The target is an HTH marR-type domain-containing protein from Methanothrix, and the sequence here may be only one domain of it. MarR-type domains are best known as DNA-binding regulators of transcription.

Target sequence: MQLLAEPIEAAPQSLQDRISYLEATIVQLKEENAAMAAAQAHFIENQEIQLKLIKQLRERAMKPANGTKTIARIAKIDEILKSRGATTLKELERILGIDRATMTRLLGKLDMRRYDLHARPGDEREKVLRLKAQIR

The site runs along a helical stretch of the target, from Ala39 to Ala61. Phe43, Ile54 and Leu57 offer greasy surface there, while Asn46, Gln47 and Gln50 offer polar groups. Beyond it lie a loop with Pro64, Ala65 and Gly67, then a positively charged area that includes Arg73, Arg105 and Lys109.

The starting binder is a 71-residue minibinder. Its second and third helices lie against the helical stretch, and the acidic loop between them faces the charged end.

Starting binder sequence: MNRRVRRALRRARRALRRNPNSPQAPQYSANVDALEEIFKVFEDDDDPDEEALQIIVLLLQLIIDFYQQQQ

The predicted pose of the binder on its target:
Amino acid sequence: MQLLAEPIEAAPQSLQDRISYLEATIVQLKEENAAMAAAQAHFIENQEIQLKLIKQLRERAMKPANGTKTIARIAKIDEILKSRGATTLKELERILGIDRATMTRLLGKLDMRRYDLHARPGDEREKVLRLKAQIR
Amino acid sequence: MNRRVRRALRRARRALRRNPNSPQAPQYSANVDALEEIFKVFEDDDDPDEEALQIIVLLLQLIIDFYQQQQ
């Protein structure tokens, strides 16, 4: 340590001291930059996973799988139509114990290749459901 | 299950409000909004897609955890 009497905190420093300070600063900045890059990579990866799952959920919302109640209700509708023939939606609602909104939702889940739905003669507001005549 | 989804939505929005100026907040908020939109499709159905609702709850919990970790 040779010194020329520069004891103050901001005194001119040797070129070697200045180089050492800059080297330490560069190391610190590289570490900070690496930490920021790692954090950004984690954020991007997490977003990709979330967006993929959200896309799958939207697809399921567009074509929802039938739940246990829906399967049972469809089976019951089939039984009613086989035993009684054509039946009004109001009567089906009564037998199934469901409201009009639930019945409308249930109709949207039926395989319409198997059913005919039409207005009752003389009363277009009263809809009648029947199985298509494809017994054979 | 609707109650669980609503609780998870409230918790996720609370986590976002605790750090509203985070650079990640807009994207996480958009994801929570999308999950709520999807939930609304099932909310009035008495026989909803239960697995989808469970996935929504899990994803909301993951959003809370990821967002808090990044703050």

Every structure and every binding outcome described here is computed, not measured in a laboratory.

Q: The first candidate carries Q24Y + D44P + I55V: one edit in helix 2, one in the loop, one in helix 3. How does it compare with the starting design?

A: It is predicted to boost binding, so all three edits carry forward. Binder Tyr24 packs on target Phe43, as Gln24 does before it, and an aromatic ring plausibly suits that aromatic neighbor better. The backbone of residue 44 keeps its hydrogen bond to target Arg105, and Val55 still packs on Leu57. Nearby, binder Phe42 gains packing on Pro64, and Asp49 gains a hydrogen bond to the backbone of Ala65. The edits arrive together, so none earns the credit alone.

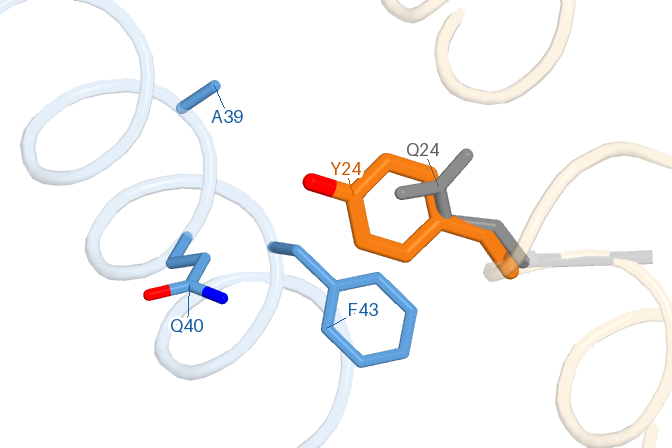
Close-up of Q24Y with target residues Ala39, Gln40 and Phe43; the old side chain is gray, the new one orange and the target's residues blue. Each close-up shows one of several predicted models, with close polar atoms joined by dashes; some don't hold up in repeat predictions, and the text doesn't count them.

Q: Next comes L35F + Q70N, with one edit in helix 2 and one near the end of helix 3. What happens to the running best?

A: Binding is predicted to diminish sharply, and neither edit is kept. In the running best, binder Leu35 packs on target Ile54 and Gln70 packs on Phe43. The model finds no trustworthy placement for the edited binder, so its new contacts can't be read. Perhaps the larger Phe35 ring is too big for the space Leu35 fills, but the pair can't be separated.

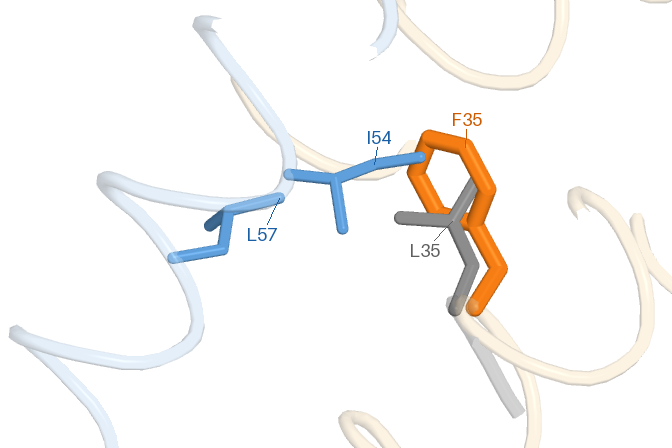
Close-up of L35F, the variant laid onto the earlier design's pose, with target residues Ile54 and Leu57.

Q: D46W + E51D changes the acidic loop and the start of helix 3. Does the running best gain or lose?

A: It loses: this candidate is predicted to diminish binding. Asp46 forms a salt bridge with target Arg73, whereas Trp46 only grazes Lys69. Glu51 has a salt bridge with Arg60, and the shorter Asp51 makes only slight contact there. Asp49 also loses its hydrogen bond to the backbone of Ala65. A likely reason is weaker charge pairing with this basic area, though the share of each edit is unknown.

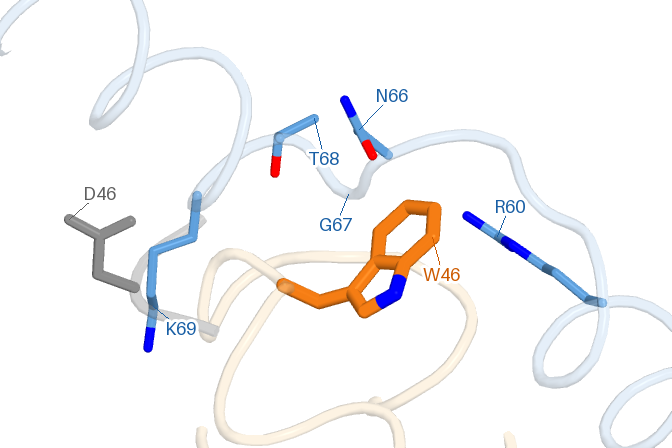
Close-up of D46W, the old binder laid onto the new pose, with target residues Arg60, Asn66, Gly67, Thr68 and Lys69.

Q: A34V + D46N combines a slightly larger greasy side chain in helix 2 with a neutral one in the loop. Where does it land?

A: Binding is predicted to stay about the same, and the running best stands. Val34 has the same slight contact with target Ile54 and Arg58 that Ala34 has. Asn46 gives up the salt bridge with Arg73 and barely reaches Arg105. Meanwhile, binder Tyr24 gains contacts with Ala39 and Gln40, while Tyr28 loses its packing on Gln50. Those gains may offset the lost charge pair, so the Asp46 salt bridge is not clearly essential.

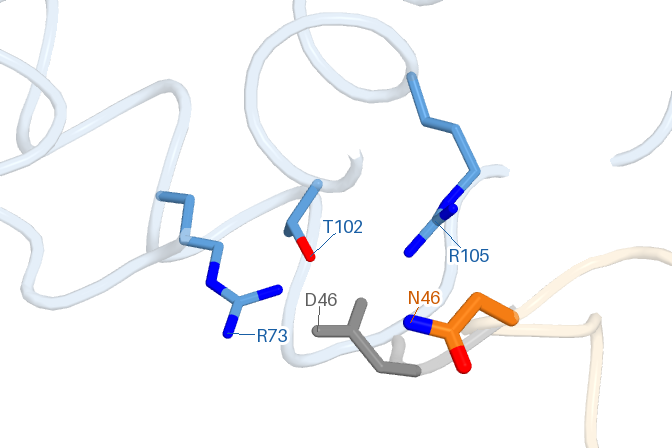
Close-up of D46N with target residues Arg73, Thr102 and Arg105.

Q: I63Y + F66Q + Q70V reworks the far half of helix 3. How does this candidate fare?

A: This one is predicted to diminish binding, and the running best is unchanged. Tyr63 keeps the packing on target Gln50 and adds Ile54. Gln66 still packs on Asn46, and gains Phe43 and a hydrogen bond to Gln50. Val70, however, hardly meets Phe43, and binder Gln27 and Tyr28 both lose their packing on that residue. The loss around Phe43 may outweigh the new contacts.

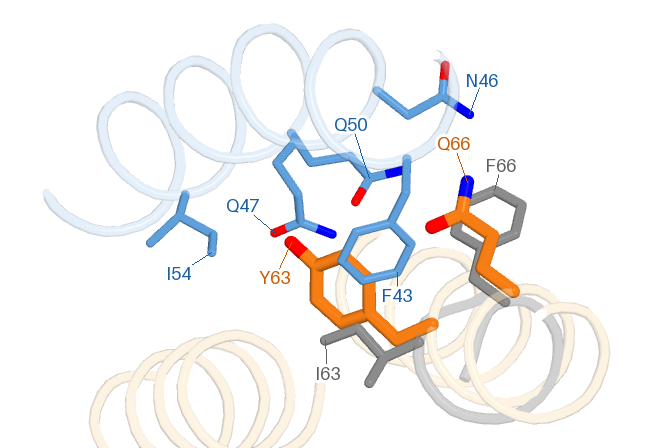
Close-up of F66Q and I63Y with target residues Phe43, Asn46, Gln47, Gln50 and Ile54.

Q: What follows from D49F + F66I, which puts an aromatic ring in the acidic loop and removes one from helix 3?

A: A large drop in binding is predicted, and both edits are dropped. Asp49 has a salt bridge with target Arg60, a hydrogen bond to the backbone of Ala65, and packing on Pro64. Phe49 keeps only packing on Arg60. In helix 3, Ile66 makes slight contact with Asn46 and Gln50, where Phe66 packs firmly on Asn46. An uncharged ring can't replace the acid's salt bridge, which is a plausible part of the cause.

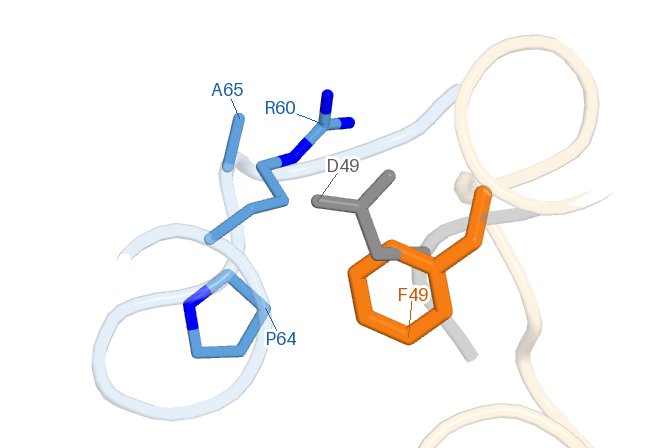
Close-up of D49F with target residues Arg60, Pro64 and Ala65.

Q: D46Q + Q69H exchanges a loop acid for a neutral amide and a helix 3 amide for histidine. Better or worse than the running best?

A: Worse: the candidate is predicted to diminish binding. Gln46 trades the salt bridge with target Arg73 for a hydrogen bond and packing on Arg105. His69 loses the slight contact Gln69 has with His42. The backbone hydrogen bond from binder Pro44 to Arg105 also disappears. Perhaps Gln46 competes for Arg105, but the contacts leave this uncertain.

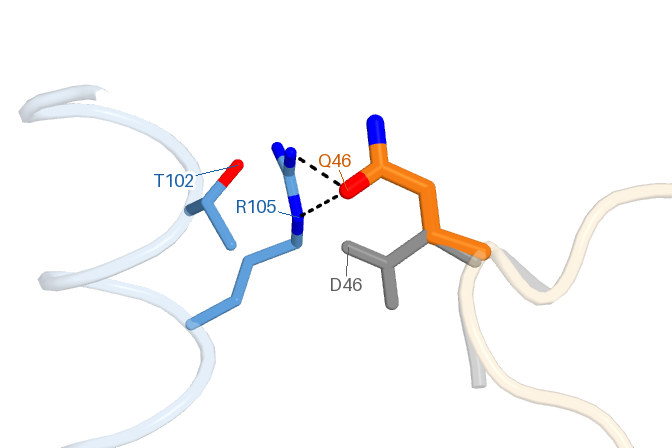
Close-up of D46Q, the old binder laid onto the new pose, with target residues Thr102 and Arg105.

Q: V41G + D46Q + D47F edits the end of helix 2 and two neighboring loop acids. What is the result?

A: The prediction is again for diminished binding, so the running best holds. None of the three new side chains keeps a steady target contact, and the whole pose shifts. Val41 had packed on target Ala61 and Asp46 had paired with Arg73. Asp47 had hydrogen bonds to Thr70 and to the backbone of Gly67, Lys69 and Thr70. Phenylalanine's side chain can't form such hydrogen bonds, which likely contributes.

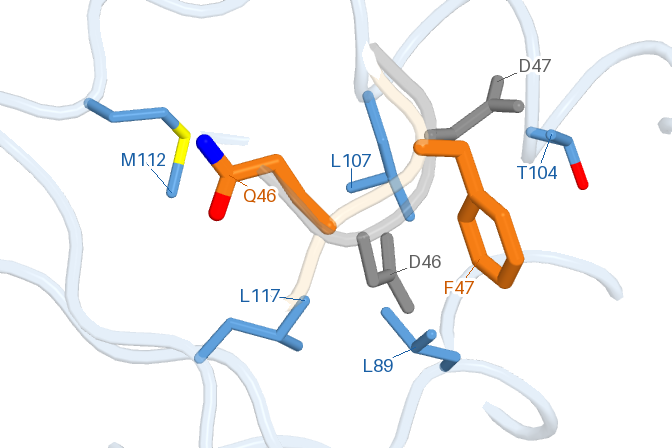
Close-up of D47F and D46Q, the old binder laid onto the new pose, with target residues Leu89, Thr104, Leu107, Met112 and Leu117.

Q: In D46G + I56L, the loop loses a side chain while helix 3 swaps one greasy residue for another. Does this help?

A: No, it is predicted to diminish binding. Gly46 has no side chain to pair with target Arg73 and makes only slight contact with Arg105. Leu56 packs on Leu57 just as Ile56 does. Binder Phe42 loses Pro64, and Asp49 loses its contacts with Ala65. Glycine's flexibility may loosen the loop, though I56L can't be ruled out as a contributor.

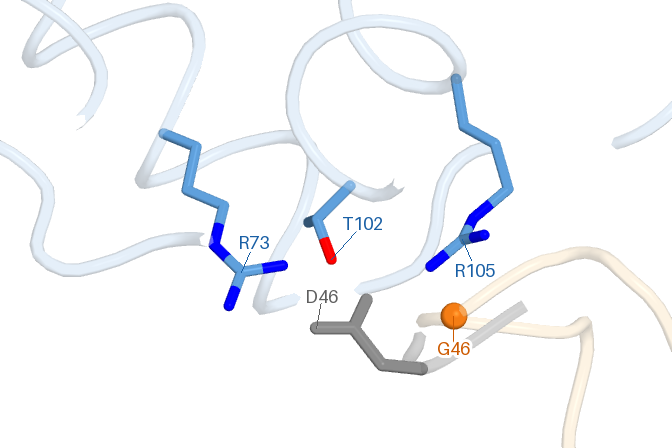
Close-up of D46G with target residues Arg73, Thr102 and Arg105.

Q: Y24R + F42M + L59S touches both helices. How does the running best respond?

A: Binding is predicted to diminish, and nothing carries forward. Arg24 still packs on target Phe43 and adds a hydrogen bond to the backbone of Ala39. Met42 keeps Ala61 but loses Pro64. Ser59 gives up Leu59's packing on Gln50 and Leu53, leaving a backbone hydrogen bond to Gln50. Small, polar serine is probably a poor substitute for leucine here, but the three effects are mixed.

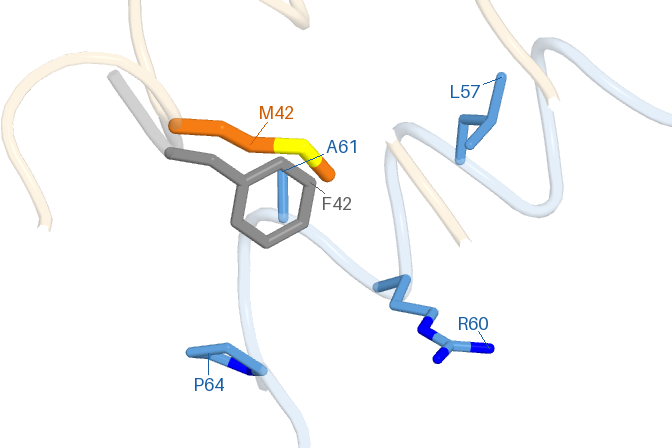
Close-up of F42M with target residues Leu57, Arg60, Ala61 and Pro64.

Q: Consider Y24V + N31Y + I56V, with two edits in helix 2 and one in helix 3. What is predicted?

A: Binding is predicted to diminish greatly. Val24 still packs on target Phe43, and Val56 on Leu57. Tyr31 keeps Asn31's hydrogen bond to Gln47 and packing on Ile54, adds Leu51, but loses the hydrogen bond to Gln50. Binder Tyr28 also loses its packing on Gln50. These modest changes don't fully explain so large a drop.

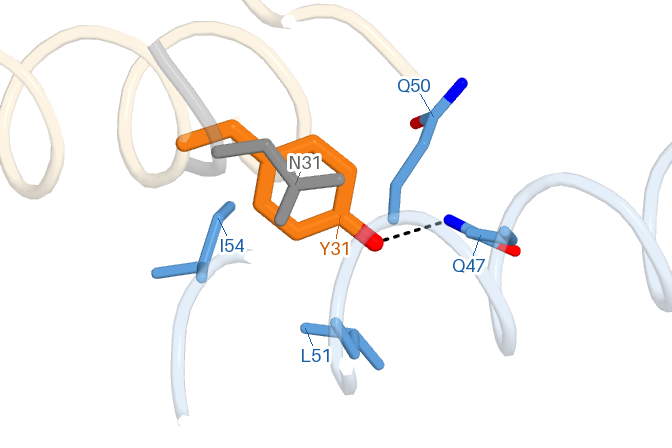
Close-up of N31Y with target residues Gln47, Gln50, Leu51 and Ile54.

Q: I38E + A52L puts an acid in helix 2 and a larger greasy side chain in helix 3. How does it compare?

A: This pair is predicted to boost binding, and it becomes the running best. Glu38 keeps Ile38's packing on target Leu57 and Arg58 and adds a salt bridge with Arg58. Leu52 packs on Leu57, Arg60 and Ala61, where Ala52 makes only slight contact. Binder Phe66 also gains Ile49 and Gln50, although Val41 loses Ala61. Added charge pairing and greasy contact plausibly both help, in unknown shares.

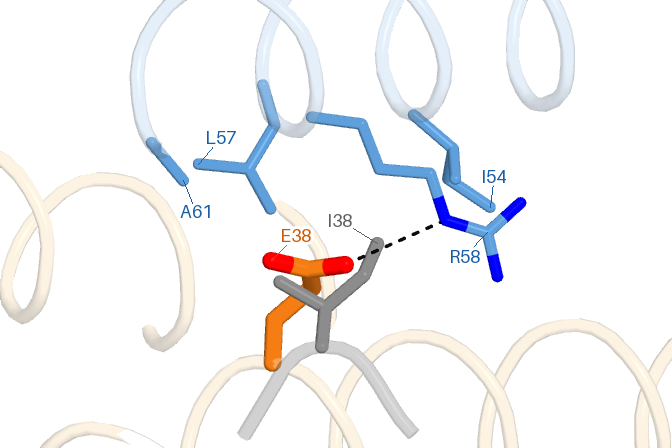
Close-up of I38E with target residues Ile54, Leu57, Arg58 and Ala61.

Q: E38V + L52Q + I63Y now edits both of those positions, plus one further along helix 3. What becomes of binding?

A: It is predicted to diminish by a wide margin. No reliable pose emerges, so only the contacts at stake are known: Glu38 with target Leu57 and Arg58, Leu52 with Leu57, Arg60 and Ala61, and Ile63 with Gln50. Val38 has no charge to pair with Arg58, one possible factor among the three edits.

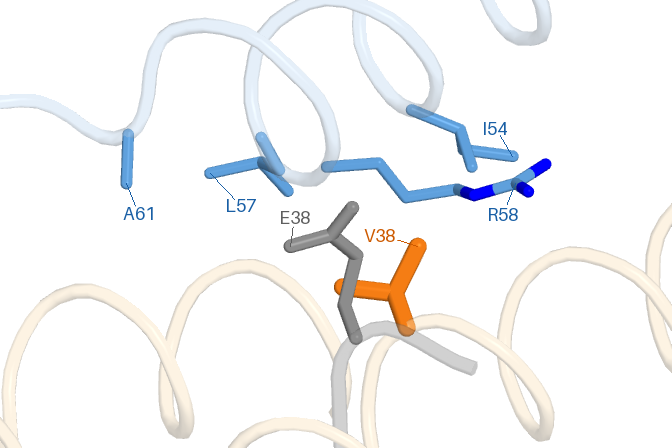
Close-up of E38V with target residues Ile54, Leu57, Arg58 and Ala61.

Q: L35K + D47F + I63L changes helix 2, the loop and helix 3 at once. Which way does it go?

A: Sharply down: this candidate, too, is predicted to diminish binding. The model can't place it with confidence. At stake are Leu35's packing on target Ile54, Asp47's hydrogen bonds around Gly67, Lys69 and Thr70, and Ile63's packing on Gln50. A charged lysine is probably a poor match for greasy Ile54, but the blame can't be divided.

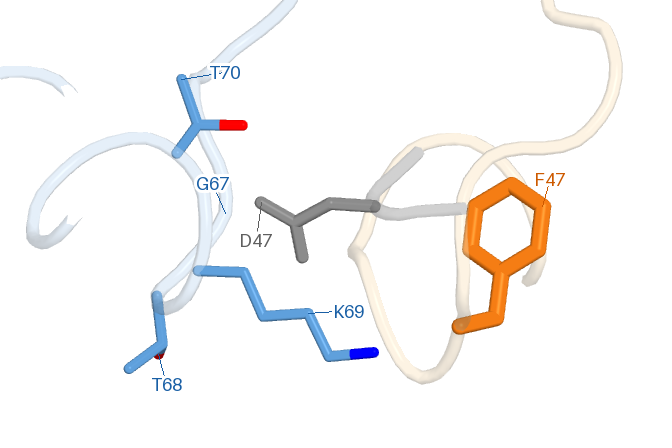
Close-up of D47F, the variant laid onto the earlier design's pose, with target residues Gly67, Thr68, Lys69 and Thr70.

Q: P44Y + D46R + Q70W brings two aromatic rings and a positive charge. What does the prediction say?

A: It says binding should diminish severely, so the running best remains. With no dependable pose, the new contacts are unknown. The old ones are Pro44's backbone hydrogen bond to target Arg105, Asp46's salt bridge with Arg73, and Gln70's packing on Phe43. Arg46 would put positive charge near positive Arg73, and repulsion is a reasonable suspicion.

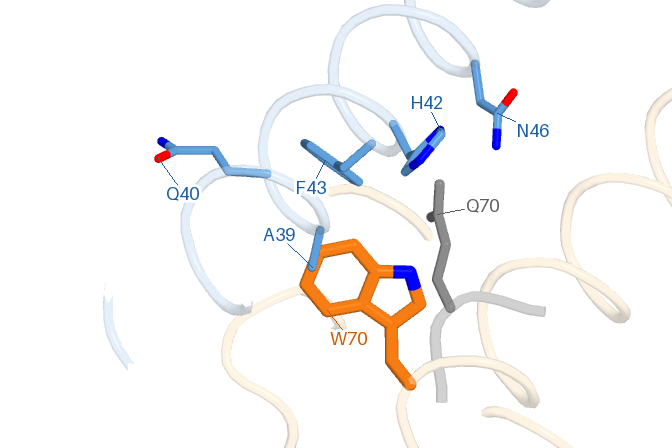
Close-up of Q70W with target residues Ala39, Gln40, His42, Phe43 and Asn46.

Q: E38L + D45A + D47Y removes three acids, one in helix 2 and two in the loop. How is binding affected?

A: A steep loss is predicted, and the three edits are set aside. The modelled pose is too uncertain to interpret. Glu38 pairs with target Arg58 and Asp45 with Lys109, while Asp47 hydrogen-bonds around Gly67, Lys69 and Thr70. Removing three negative charges facing a basic surface likely hurts, though not necessarily equally at each position.

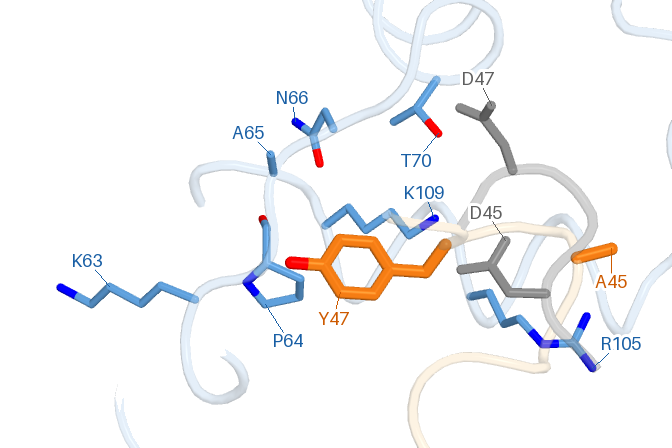
Close-up of D47Y and D45A, the variant laid onto the earlier design's pose, with target residues Lys63, Pro64, Ala65, Asn66, Thr70, Arg105 and Lys109.

Q: The last candidate is N31G + I56V + Q70S, which trims side chains in both helices. Does it displace the running best?

A: It doesn't; binding is predicted to diminish strongly. Again the model offers no firm pose. Asn31 has hydrogen bonds to target Gln47 and Gln50 and packs on Ile54, Ile56 packs on Leu57, and Gln70 packs on Phe43. Gly31 has no side chain to make those hydrogen bonds, a likely but unisolated cause.

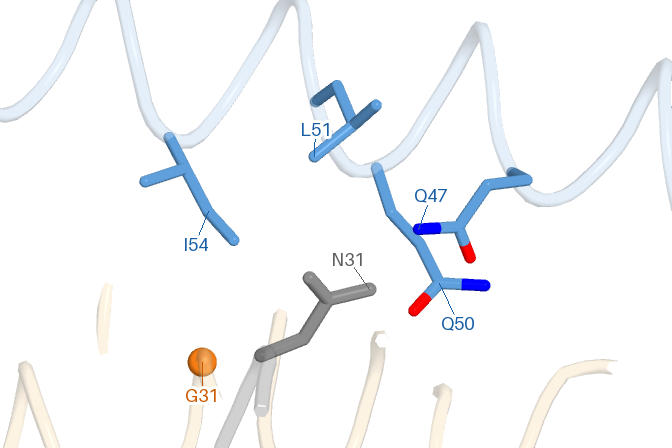
Close-up of N31G, the variant laid onto the earlier design's pose, with target residues Gln47, Gln50, Leu51 and Ile54.

The overall best is therefore the starting design with Q24Y + D44P + I55V + I38E + A52L. It is predicted to bind far better than the start, with a confidently modelled interface.

Final binder sequence: MNRRVRRALRRARRALRRNPNSPYAPQYSANVDALEEEFKVFEPDDDPDEELLQVIVLLLQLIIDFYQQQQ

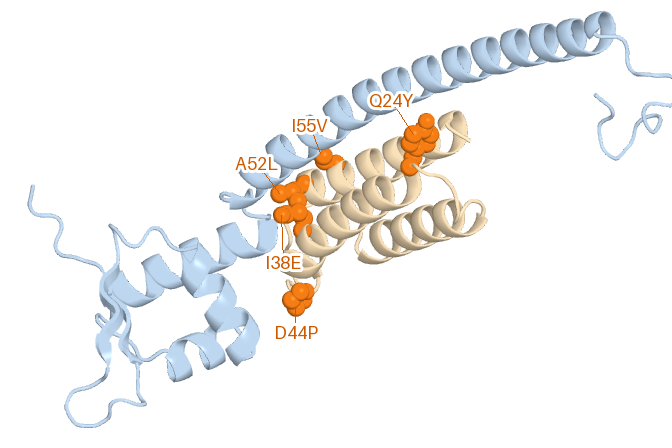
The whole final complex, with the target pale blue, the binder pale orange, and the side chains that differ from the start shown as orange spheres.

What this target wants, as far as the predictions show, is a greasy and polar helical face joined to an acidic loop. Along the helices, they favor Tyr24 against target Phe43, Leu35 against Ile54, Leu52 against Leu57 and Ala61, and Leu59 against Leu53 and Leu57. Ile56, Ile63 and Phe66 also sit in candidates that do worse when changed, always alongside other edits. Asn31 seems to want a compact polar side chain that reaches Gln47 and Gln50, since both Tyr and Gly appear in large losses. Glu38 adds a charge pair with Arg58.

In the loop, the predictions favor keeping Asp45, Asp47 and Asp49, with Glu51 just beyond, facing Lys109, the Gly67 to Thr70 stretch, and Arg60. Position 46 is less strict: Asn comes out about even, while Trp, Gln, Gly and Arg all appear in weaker candidates. What to avoid is aromatic rings in place of the loop acids, positive charge facing this basic surface, and polar or charged replacements for the buried-looking leucines. Most edits are tested in groups, so these are leanings, not proofs.